User: What is the target, and where does the 64-residue minibinder sit on it?

Target sequence: MPPRAKPGEGIVVVLDVGPGVRAGTDTTFFAQSKKCLINILQRKMYAEKCRDMVGLVLCGSNETDNALATDNQYRNIKLLQPPLTVTWDIINRVENISGGRESGDWLDALVVAMDLLHDPDGIRFSNKRIILMTDFSGEFSDDQTTQIIAGLKNHEIELSVM

Starting binder: GKELKVKFYLLFDKKGKTVYSDEEVNKFMKEKEKELKKNPNLSEEEIFLKLMQIQKEYQRELRQ

Modelled complex:
């Protein structure tokens, strides 16, 4: 029996695009975040037989476009891409990301990211990670923090903070 | 139970080069977590949020 291909890591990047990360007169946190993210994506695209899947969630976008959004919840969070293998398409899209006018709640963005890594049968991903790119300058509500921590533990999602 | 796994990375080094290394900052952050856990009045949630603030300050100071 030939061996089956092993799934790669499931990764969702939460990228803060709000006004706070774009503040200042020098190279901004936003500019450096995009540079870092492009480097990560390029390494995965050029890696031989890389099966990692990368999703991208914008926190602080002008648009609200995610599966959890209501009139009052999960605002200014945009799913740009679900977990997909890395091609030039996502790299080009990251290069062209514009900042938003309002902050997004980074804890809300984590919930959106966790939802995208749903894998009840354990067949989509070998392991799961959220990469959080924010300077924490935006307003946020901490009322879901207990549930977010429990979710990260129960679903075995590693949180990488930059 | 499962353990909460949080790792901290530098977005860029002191020269502005993009970094994807965790060794130095995670050593620093583990020491800070250990200090916070000495206070029995702090919940896991409070420690989690305080660590995010500490990371923010750590990265800002390295750029100066």
């Amino acid at each position: 029996m030939p061996p089956r291909a092993k799934p790669g890591e499931g990764i969702v990047v939460v990228l803060d695009v709000g006004p706070g990360v774009r503040a200042g007169t020098d190279t901004t946190f936003f500019a450096q975040s995009k540079k870092c993210l492009i480097n990560i994506l390029q390494r995965k695209m050029y890696a031989e037989k890389c099966r990692d899947m990368v999703g991208l969630v914008l926190c602080g976008s002008n648009e609200t476009d995610n599966a959890l959004a209501t009139d009052n919840q999960y605002r200014n969070i945009k799913l740009l891409q679900p977990p997909l293998t890395v091609t030039w398409d996502i790299i080009n899209r990251v290069e062209n990301i514009s900042g938003g006018r309002e902050s997004g709640d980074w804890l809300d963005a984590l919930v959106v990211a966790m939802d995208l890594l749903h894998d009840p049968d354990g067949i989509r991903f070998s392991n799961k990670r959220i990469i959080l790119m924010t300077d924490f300058s935006g307003e946020f509500s901490d009322d879901q923090t207990t549930q977010i921590i429990a979710g990260l533990k129960n679903h075995e999602i590693e949180l990488s903070v930059m | 139970g499962k353990e909460l796994k949080v790792k901290f990375y530098l977005l860029f080094d002191k020269k502005g080069k993009t970094v994807y290394s965790d060794e130095e900052v995670n050593k620093f952050m583990k020491e800070k977590e250990k200090e916070l856990k000495k206070n029995p009045n702090l919940s896991e949630e409070e420690i989690f949020l305080k660590l995010m603030q500490i990371q923010k300050e750590y990265q800002r100071e390295l750029r100066q």

Model: The target is a Ku70/Ku80 N-terminal alpha/beta domain-containing protein from Pleocyemata, possibly just one domain of it. The site centres on a target strand, Glu158 to Met162, which pairs with the binder's first strand. On one side, the binder's second helix covers the target's Trp106, Phe136 and Ile149. On the other, a binder loop meets the target helix spanning Phe29 to Cys36. All structures and binding effects here are computed predictions, with nothing measured.

The best design so far is the template against which each candidate is judged. Changed residues always belong to the binder, and the partners they touch to the target.

User: What happens with K7R, T18M, M52W and K56M?

Model: Lys7 pairs with the target strand, Thr18 touches Cys36, Met52 lies against Trp106, Phe136 and Val161, and Lys56 meets Asp135 and Phe136. The candidate is predicted to bind far worse. Trp52 adds Leu132 and Met18 adds Lys35, while Arg7 loses Glu158 and Met56 loses Asp135. Tryptophan may be too bulky here, though no change is isolated.

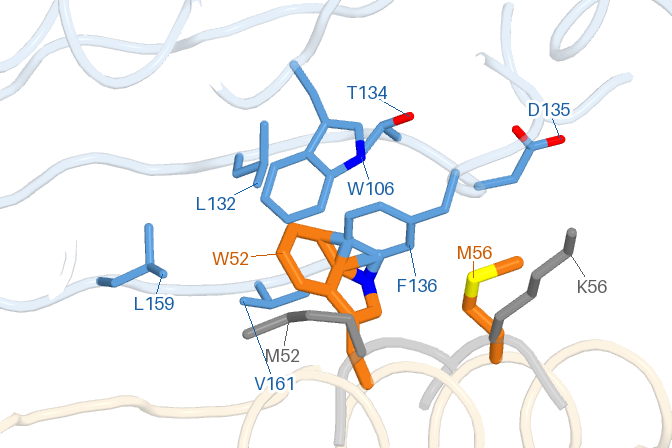
M52W and K56M near target Trp106, Phe136 and Val161, with old side chains gray, new ones orange and target residues blue. The close-ups each come from a single predicted structure, whose polar contacts are dashed; the text goes by what most predictions agree on, which may be fewer bonds.

User: And K2R, K5Y, E45R and Q59E?

Model: Lys2 touches the target's Lys153 and Glu156, Lys5 lies against Glu158, Glu45 hydrogen-bonds to Thr146, and Gln59 grazes Phe29 and Met162. Predicted binding is greatly reduced. The binder cannot be placed reliably, so no contacts explain why.

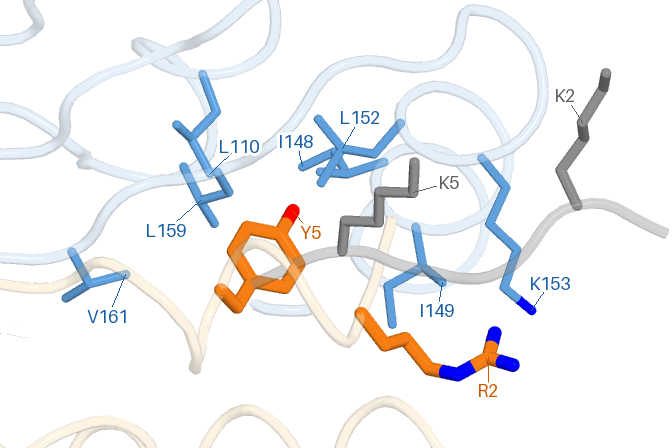
K5Y and K2R overlaid on the template's pose, near target Lys153 and Leu159.

User: How about E44L with E45Y?

Model: Both glutamates touch the target's Ile149; Glu44 also forms a salt bridge with Lys153, and Glu45 meets Thr145 and Thr146. The pair is predicted to diminish binding sharply. Leu44 keeps only Ile149, and Tyr45 only Thr145. Perhaps a large ring suits this polar edge poorly; the lost polar bonds need not be the cause.

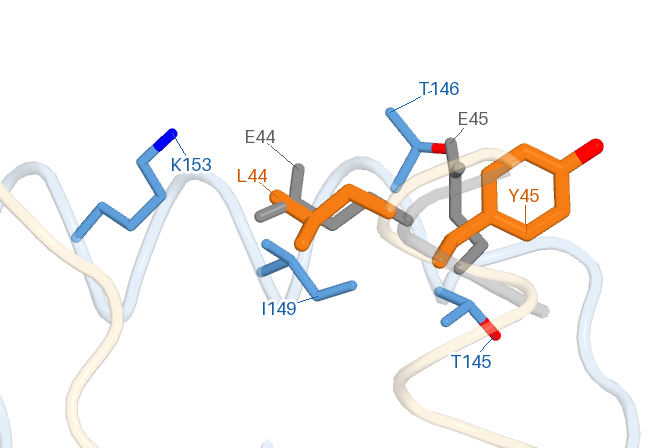
E45Y and E44L beside target Thr145, Thr146, Ile149 and Lys153.

User: What do L4D, Y9W, T18W and E44F do?

Model: Leu4 nestles among the target's Ile149, Leu152 and Lys153, Tyr9 covers Ser160 and Met162, Thr18 touches Cys36, and Glu44 pairs with Lys153. This candidate is predicted to bind much worse, and its position is uncertain. Charged aspartate in a greasy patch is one plausible cause.

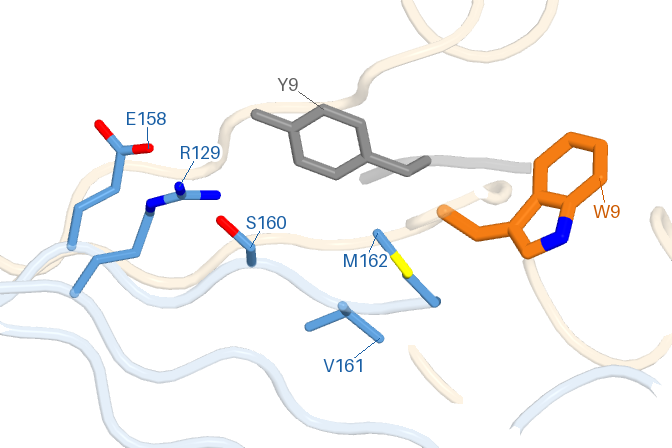
Y9W overlaid on the template's pose, near target Ser160 and Met162.

User: What about V6Y, L11T, K56R and R63Q?

Model: Val6 touches the target's Leu159, while Leu11 spans Phe29, Gln32, Ser33 and Cys36. Lys56 meets Asp135 and Phe136, and Arg63 bonds to Thr27's backbone. Predicted binding is reduced. Thr11 keeps only Phe29 and Gln32, Tyr6 hardly reaches Leu159, and Gln63 lets go. Arg56 gains a bond to Asp135's backbone, but the lost packing probably outweighs it.

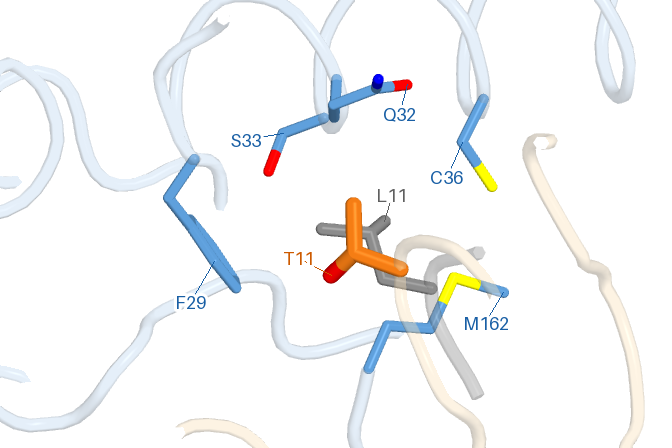
L11T against target Phe29, Gln32, Ser33 and Cys36.

User: And L4S with R63K?

Model: Leu4 fills the patch at the target's Ile149, Leu152 and Lys153, and Arg63 reaches Thr27. The changes are predicted to diminish binding greatly. Ser4 only brushes Lys153, and Lys63 has no lasting partner. Serine is probably too small and polar to cover that patch.

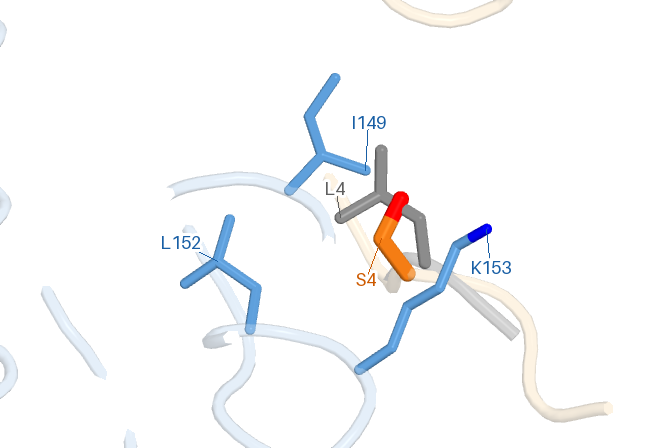
L4S beside target Ile149, Leu152 and Lys153.

User: How does K2R with F48V fare?

Model: Lys2 rests on the target's Lys153 and Glu156, while Phe48 bridges Trp106, Thr145, Ile149 and Leu159. The candidate is predicted to bind far worse. Arg2 gains a bond to Asn154's backbone, but Val48 reaches only Ile149, and the binder's Met52 loses Val161. Removing the ring likely leaves a hydrophobic gap.

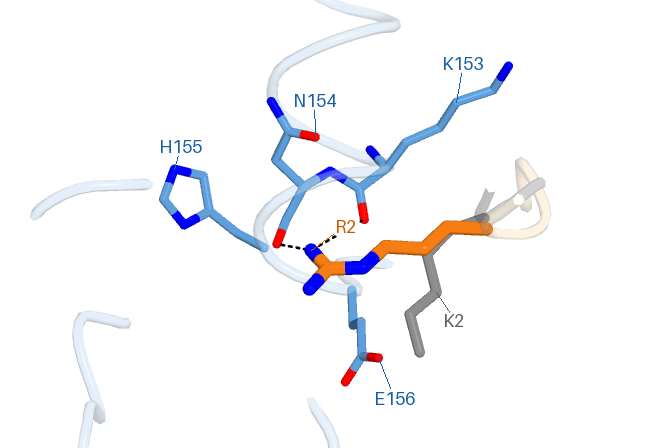
K2R near target Lys153, Asn154 and Glu156.

User: What of F8Q, L11I, F48V and K56T?

Model: Phe8 touches the target's Val161, Leu11 the Phe29 helix, Phe48 the Trp106 patch, and Lys56 Asp135 and Phe136. Predicted binding is sharply reduced, with no trustworthy placement of the binder. Losing both phenylalanines may strip too much nonpolar surface.

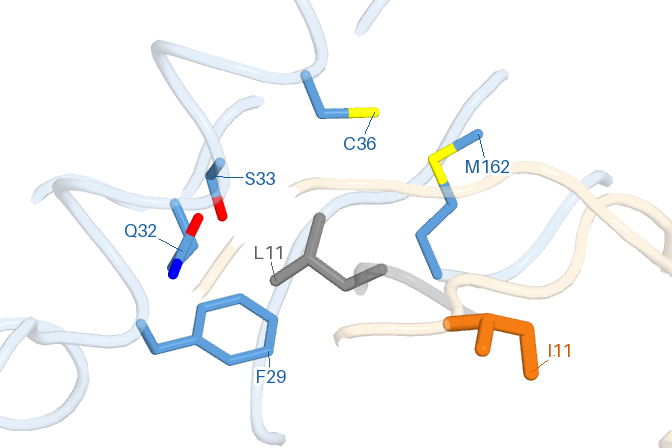
L11I overlaid on the template's pose, near target Phe29 and Cys36.

User: And V6I, T18N, Y20F and R63K?

Model: Val6 touches the target's Leu159, Thr18 meets Cys36, Tyr20 covers Ile40 and Met162, and Arg63 bonds to Thr27. Predicted binding is about unchanged, so the starting design stays the template. Ile6 grazes Leu159 and Val161, Asn18 bonds to Gln32's backbone, Phe20 covers Cys36 and Met162, and Lys63 keeps Thr27. These mild swaps seem to trade comparable contacts.

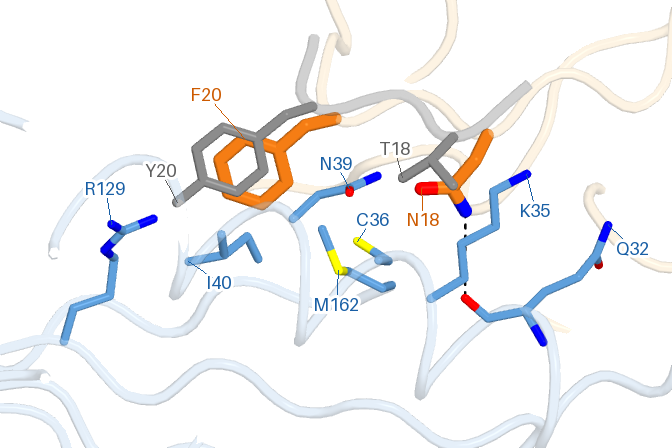
Y20F and T18N near target Gln32, Cys36, Ile40 and Met162.

User: How about L4V with L11D?

Model: Leu4 covers the target's Ile149, Leu152 and Lys153, and Leu11 lies along the Phe29 helix. This pair is predicted to bind worse. Val4 keeps all its partners, but Asp11 loses its hold, while the binder's Phe12 picks up Phe29, Ser33 and Met162. A charge on this largely nonpolar surface is the likelier cause.

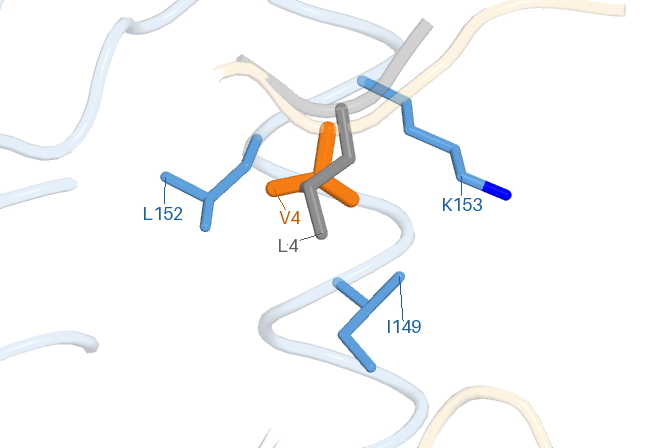
L4V against target Ile149, Leu152 and Lys153.

User: What happens with P40K, E45A, Q55F and Q59R?

Model: Pro40 has no stable partner, and Glu45 touches the target's Thr145, Thr146 and Ile149. Gln55 skims Val161 and Met162, and Gln59 skims Phe29 and Met162. The candidate is predicted to bind better and becomes the template. Phe55 now rests against Val161 and Met162, while Arg59 lies on Phe29 and hydrogen-bonds to the backbones of Thr134 and Met162. Ala45 keeps only Thr145, and Lys40 stays free. The gain plausibly comes from a ring covering nonpolar surface and a long donor reaching backbone oxygens, though neither is isolated.

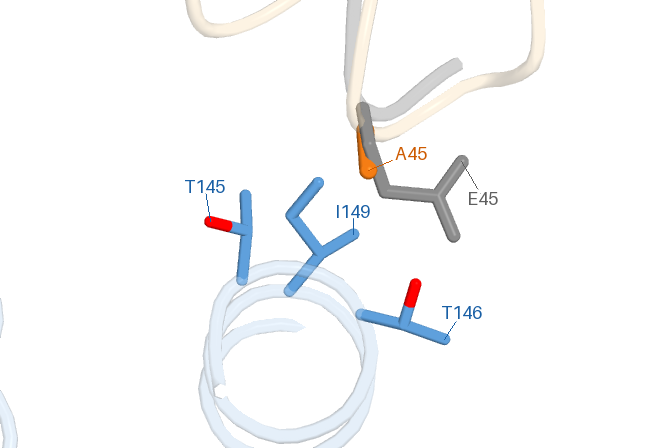
E45A beside target Thr145, Thr146 and Ile149.

User: And F12P with K15N?

Model: Both sit in the binder's loop, where Phe12 touches the target's Gln32 and Lys15 has no regular partner. The pair is predicted to boost binding, and both changes join the template. Pro12 meets Cys36, Asn15 stays free, and the binder's Lys2 gains Asn154. Proline may stiffen the loop favorably, but the contacts alone do not settle the reason.

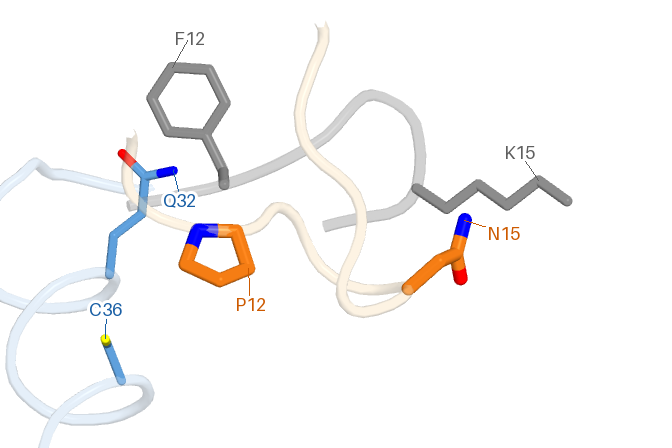
F12P and K15N with target Gln32 and Cys36.

User: What do E3Q and L11I do?

Model: Glu3 grazes the target's Lys153, and Leu11 now spans Phe29, Gln32, Ser33, Cys36 and Met162. Predicted binding is essentially unchanged, and the template stays. Gln3 still grazes Lys153, and Ile11 loses only Ser33. A similarly sized hydrophobic side chain seems to serve equally well.

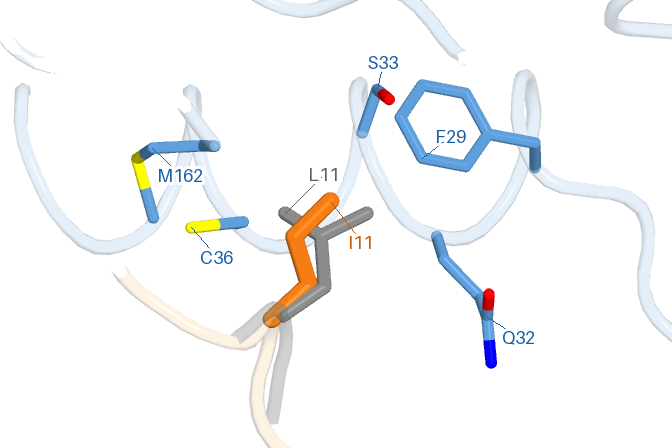
L11I among target Phe29, Gln32, Ser33, Cys36 and Met162.

User: How does P12W with K56N fare?

Model: Pro12 touches the target's Cys36, while Lys56 lies on Phe136 and bonds to its backbone. The candidate is predicted to bind worse. Trp12 meets Gln32 instead, and Asn56 moves its bond to Asp135's backbone. The binder's Leu11, Met52 and Arg63 lose Ser33, Trp106 and Thr27 respectively, suggesting a broadly looser fit.

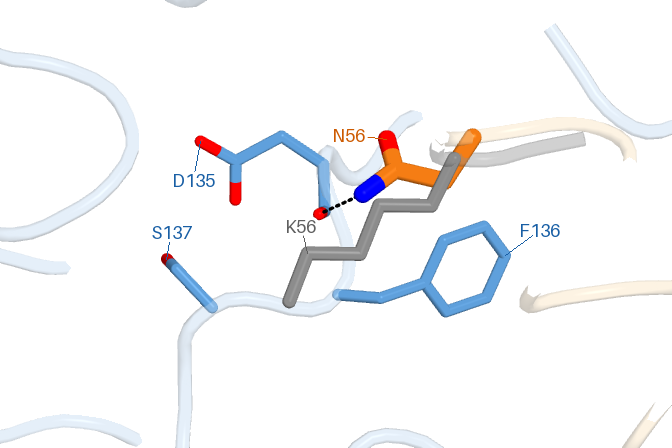
K56N near target Asp135, Phe136 and Ser137.

User: What about F8Y and R59K?

Model: Phe8 touches the target's Val161; Arg59 lies on Phe29 and bonds to Thr134 and Met162. Predicted binding stays about level, so neither change is kept. Tyr8 retains Val161, and Lys59 leaves Phe29 but preserves both backbone bonds. Either long, positive donor appears adequate.

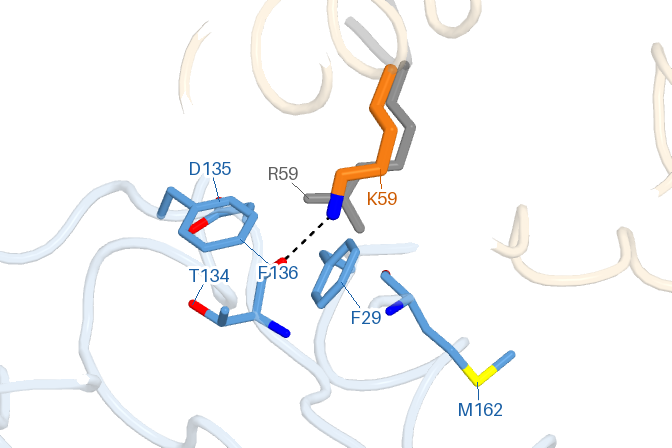
R59K near target Phe29, Thr134 and Met162.

User: And K2R with E44K?

Model: Lys2 now bonds to the backbone of the target's Asn154 and forms a salt bridge with Glu156. Glu44 touches Ile149 and pairs with Lys153. Predicted binding is roughly unchanged, leaving the template in place. Arg2 keeps both polar links, whereas Lys44 puts a positive charge near Lys153. The salt bridge at position 44 therefore seems dispensable here.

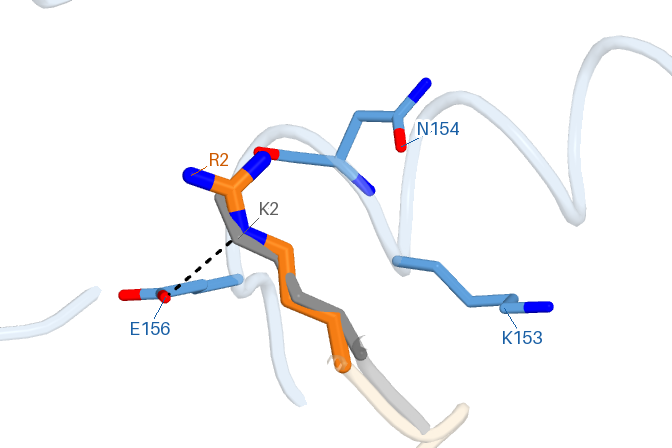
K2R beside target Lys153, Asn154 and Glu156.

User: What of K2E, F8V, L10N and K14F?

Model: Lys2 engages the target's Lys153, Asn154 and Glu156, Phe8 covers Val161, Leu10 skims Met162, and Lys14 skims Thr27. Together the changes are predicted to diminish binding greatly. Glu2 only brushes Lys153, Val8 hardly reaches Val161, and Asn10 is free, although Phe14 gains Thr27, Ala31 and Lys35. Repulsion from Glu156 and thinner strand packing could both contribute.

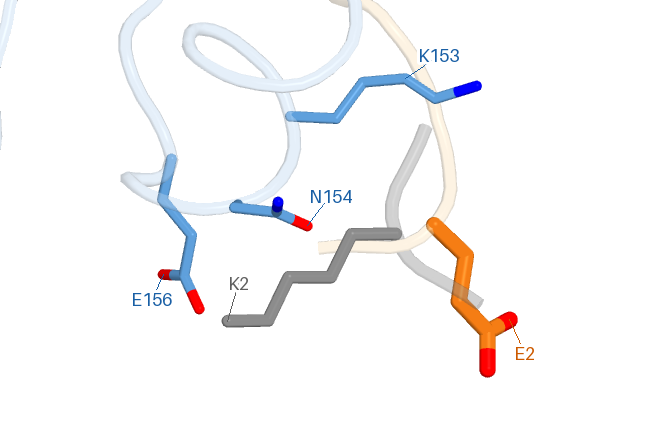
K2E near target Lys153, Asn154 and Glu156.

User: How about A45Y with K56L?

Model: Ala45 touches the target's Thr145, and Lys56 rests on Phe136 and bonds to its backbone. Predicted binding is reduced. Tyr45 gains no new partner, and Leu56 touches Asp135 and Phe136 without that bond. Unhelpful bulk, the missing donor or both may be responsible.

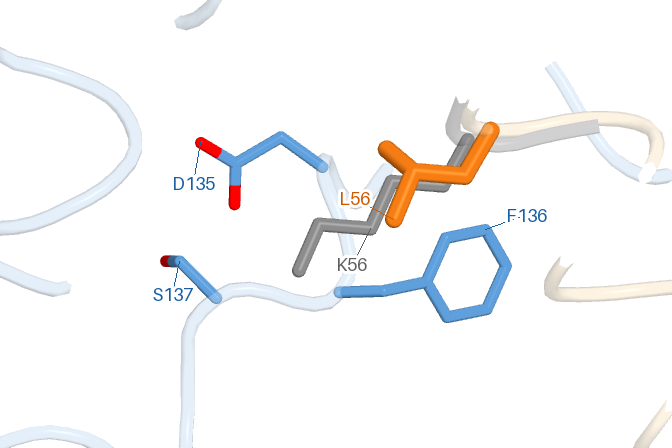
K56L beside target Asp135, Phe136 and Ser137.

User: Which design comes out best, and what does this target want?

Model: The best carries F12P, K15N, P40K, E45A, Q55F and Q59R. It is predicted to bind far better than the start, with a confidently modelled interface.

Final binder: GKELKVKFYLLPDKNGKTVYSDEEVNKFMKEKEKELKKNKNLSEAEIFLKLMQIFKEYRRELRQ

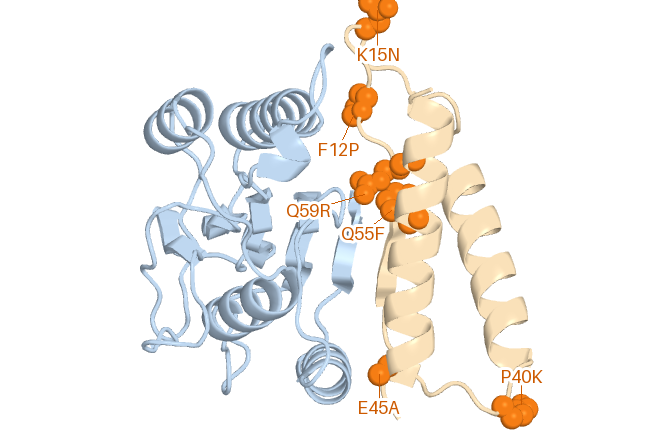
The whole final complex, with the target pale blue, the binder pale orange and side chains that differ from the start as orange spheres.

The predictions favor a binder strand, Lys5 to Tyr9, paired with the backbone of the target's Leu159 and Val161 and flanked by nonpolar side chains. On the binder, that means leucine at 4, leucine or isoleucine at 11, aromatic rings at 8, 48 and 55, and methionine at 52. Around this core, they favor long, positive donors at 2, 56 and 59 that reach target backbone oxygens, along with proline at 12 and a small residue at 45. The charge at 44 appears to matter little.

Candidates fare worse in the predictions with polar or acidic residues at 4 or 11, small replacements at 8 or 48, glutamate at 2 or 59, tyrosine at 45, or tryptophan at 12 or 52. Because changes always come in groups, each single-position preference remains an inference.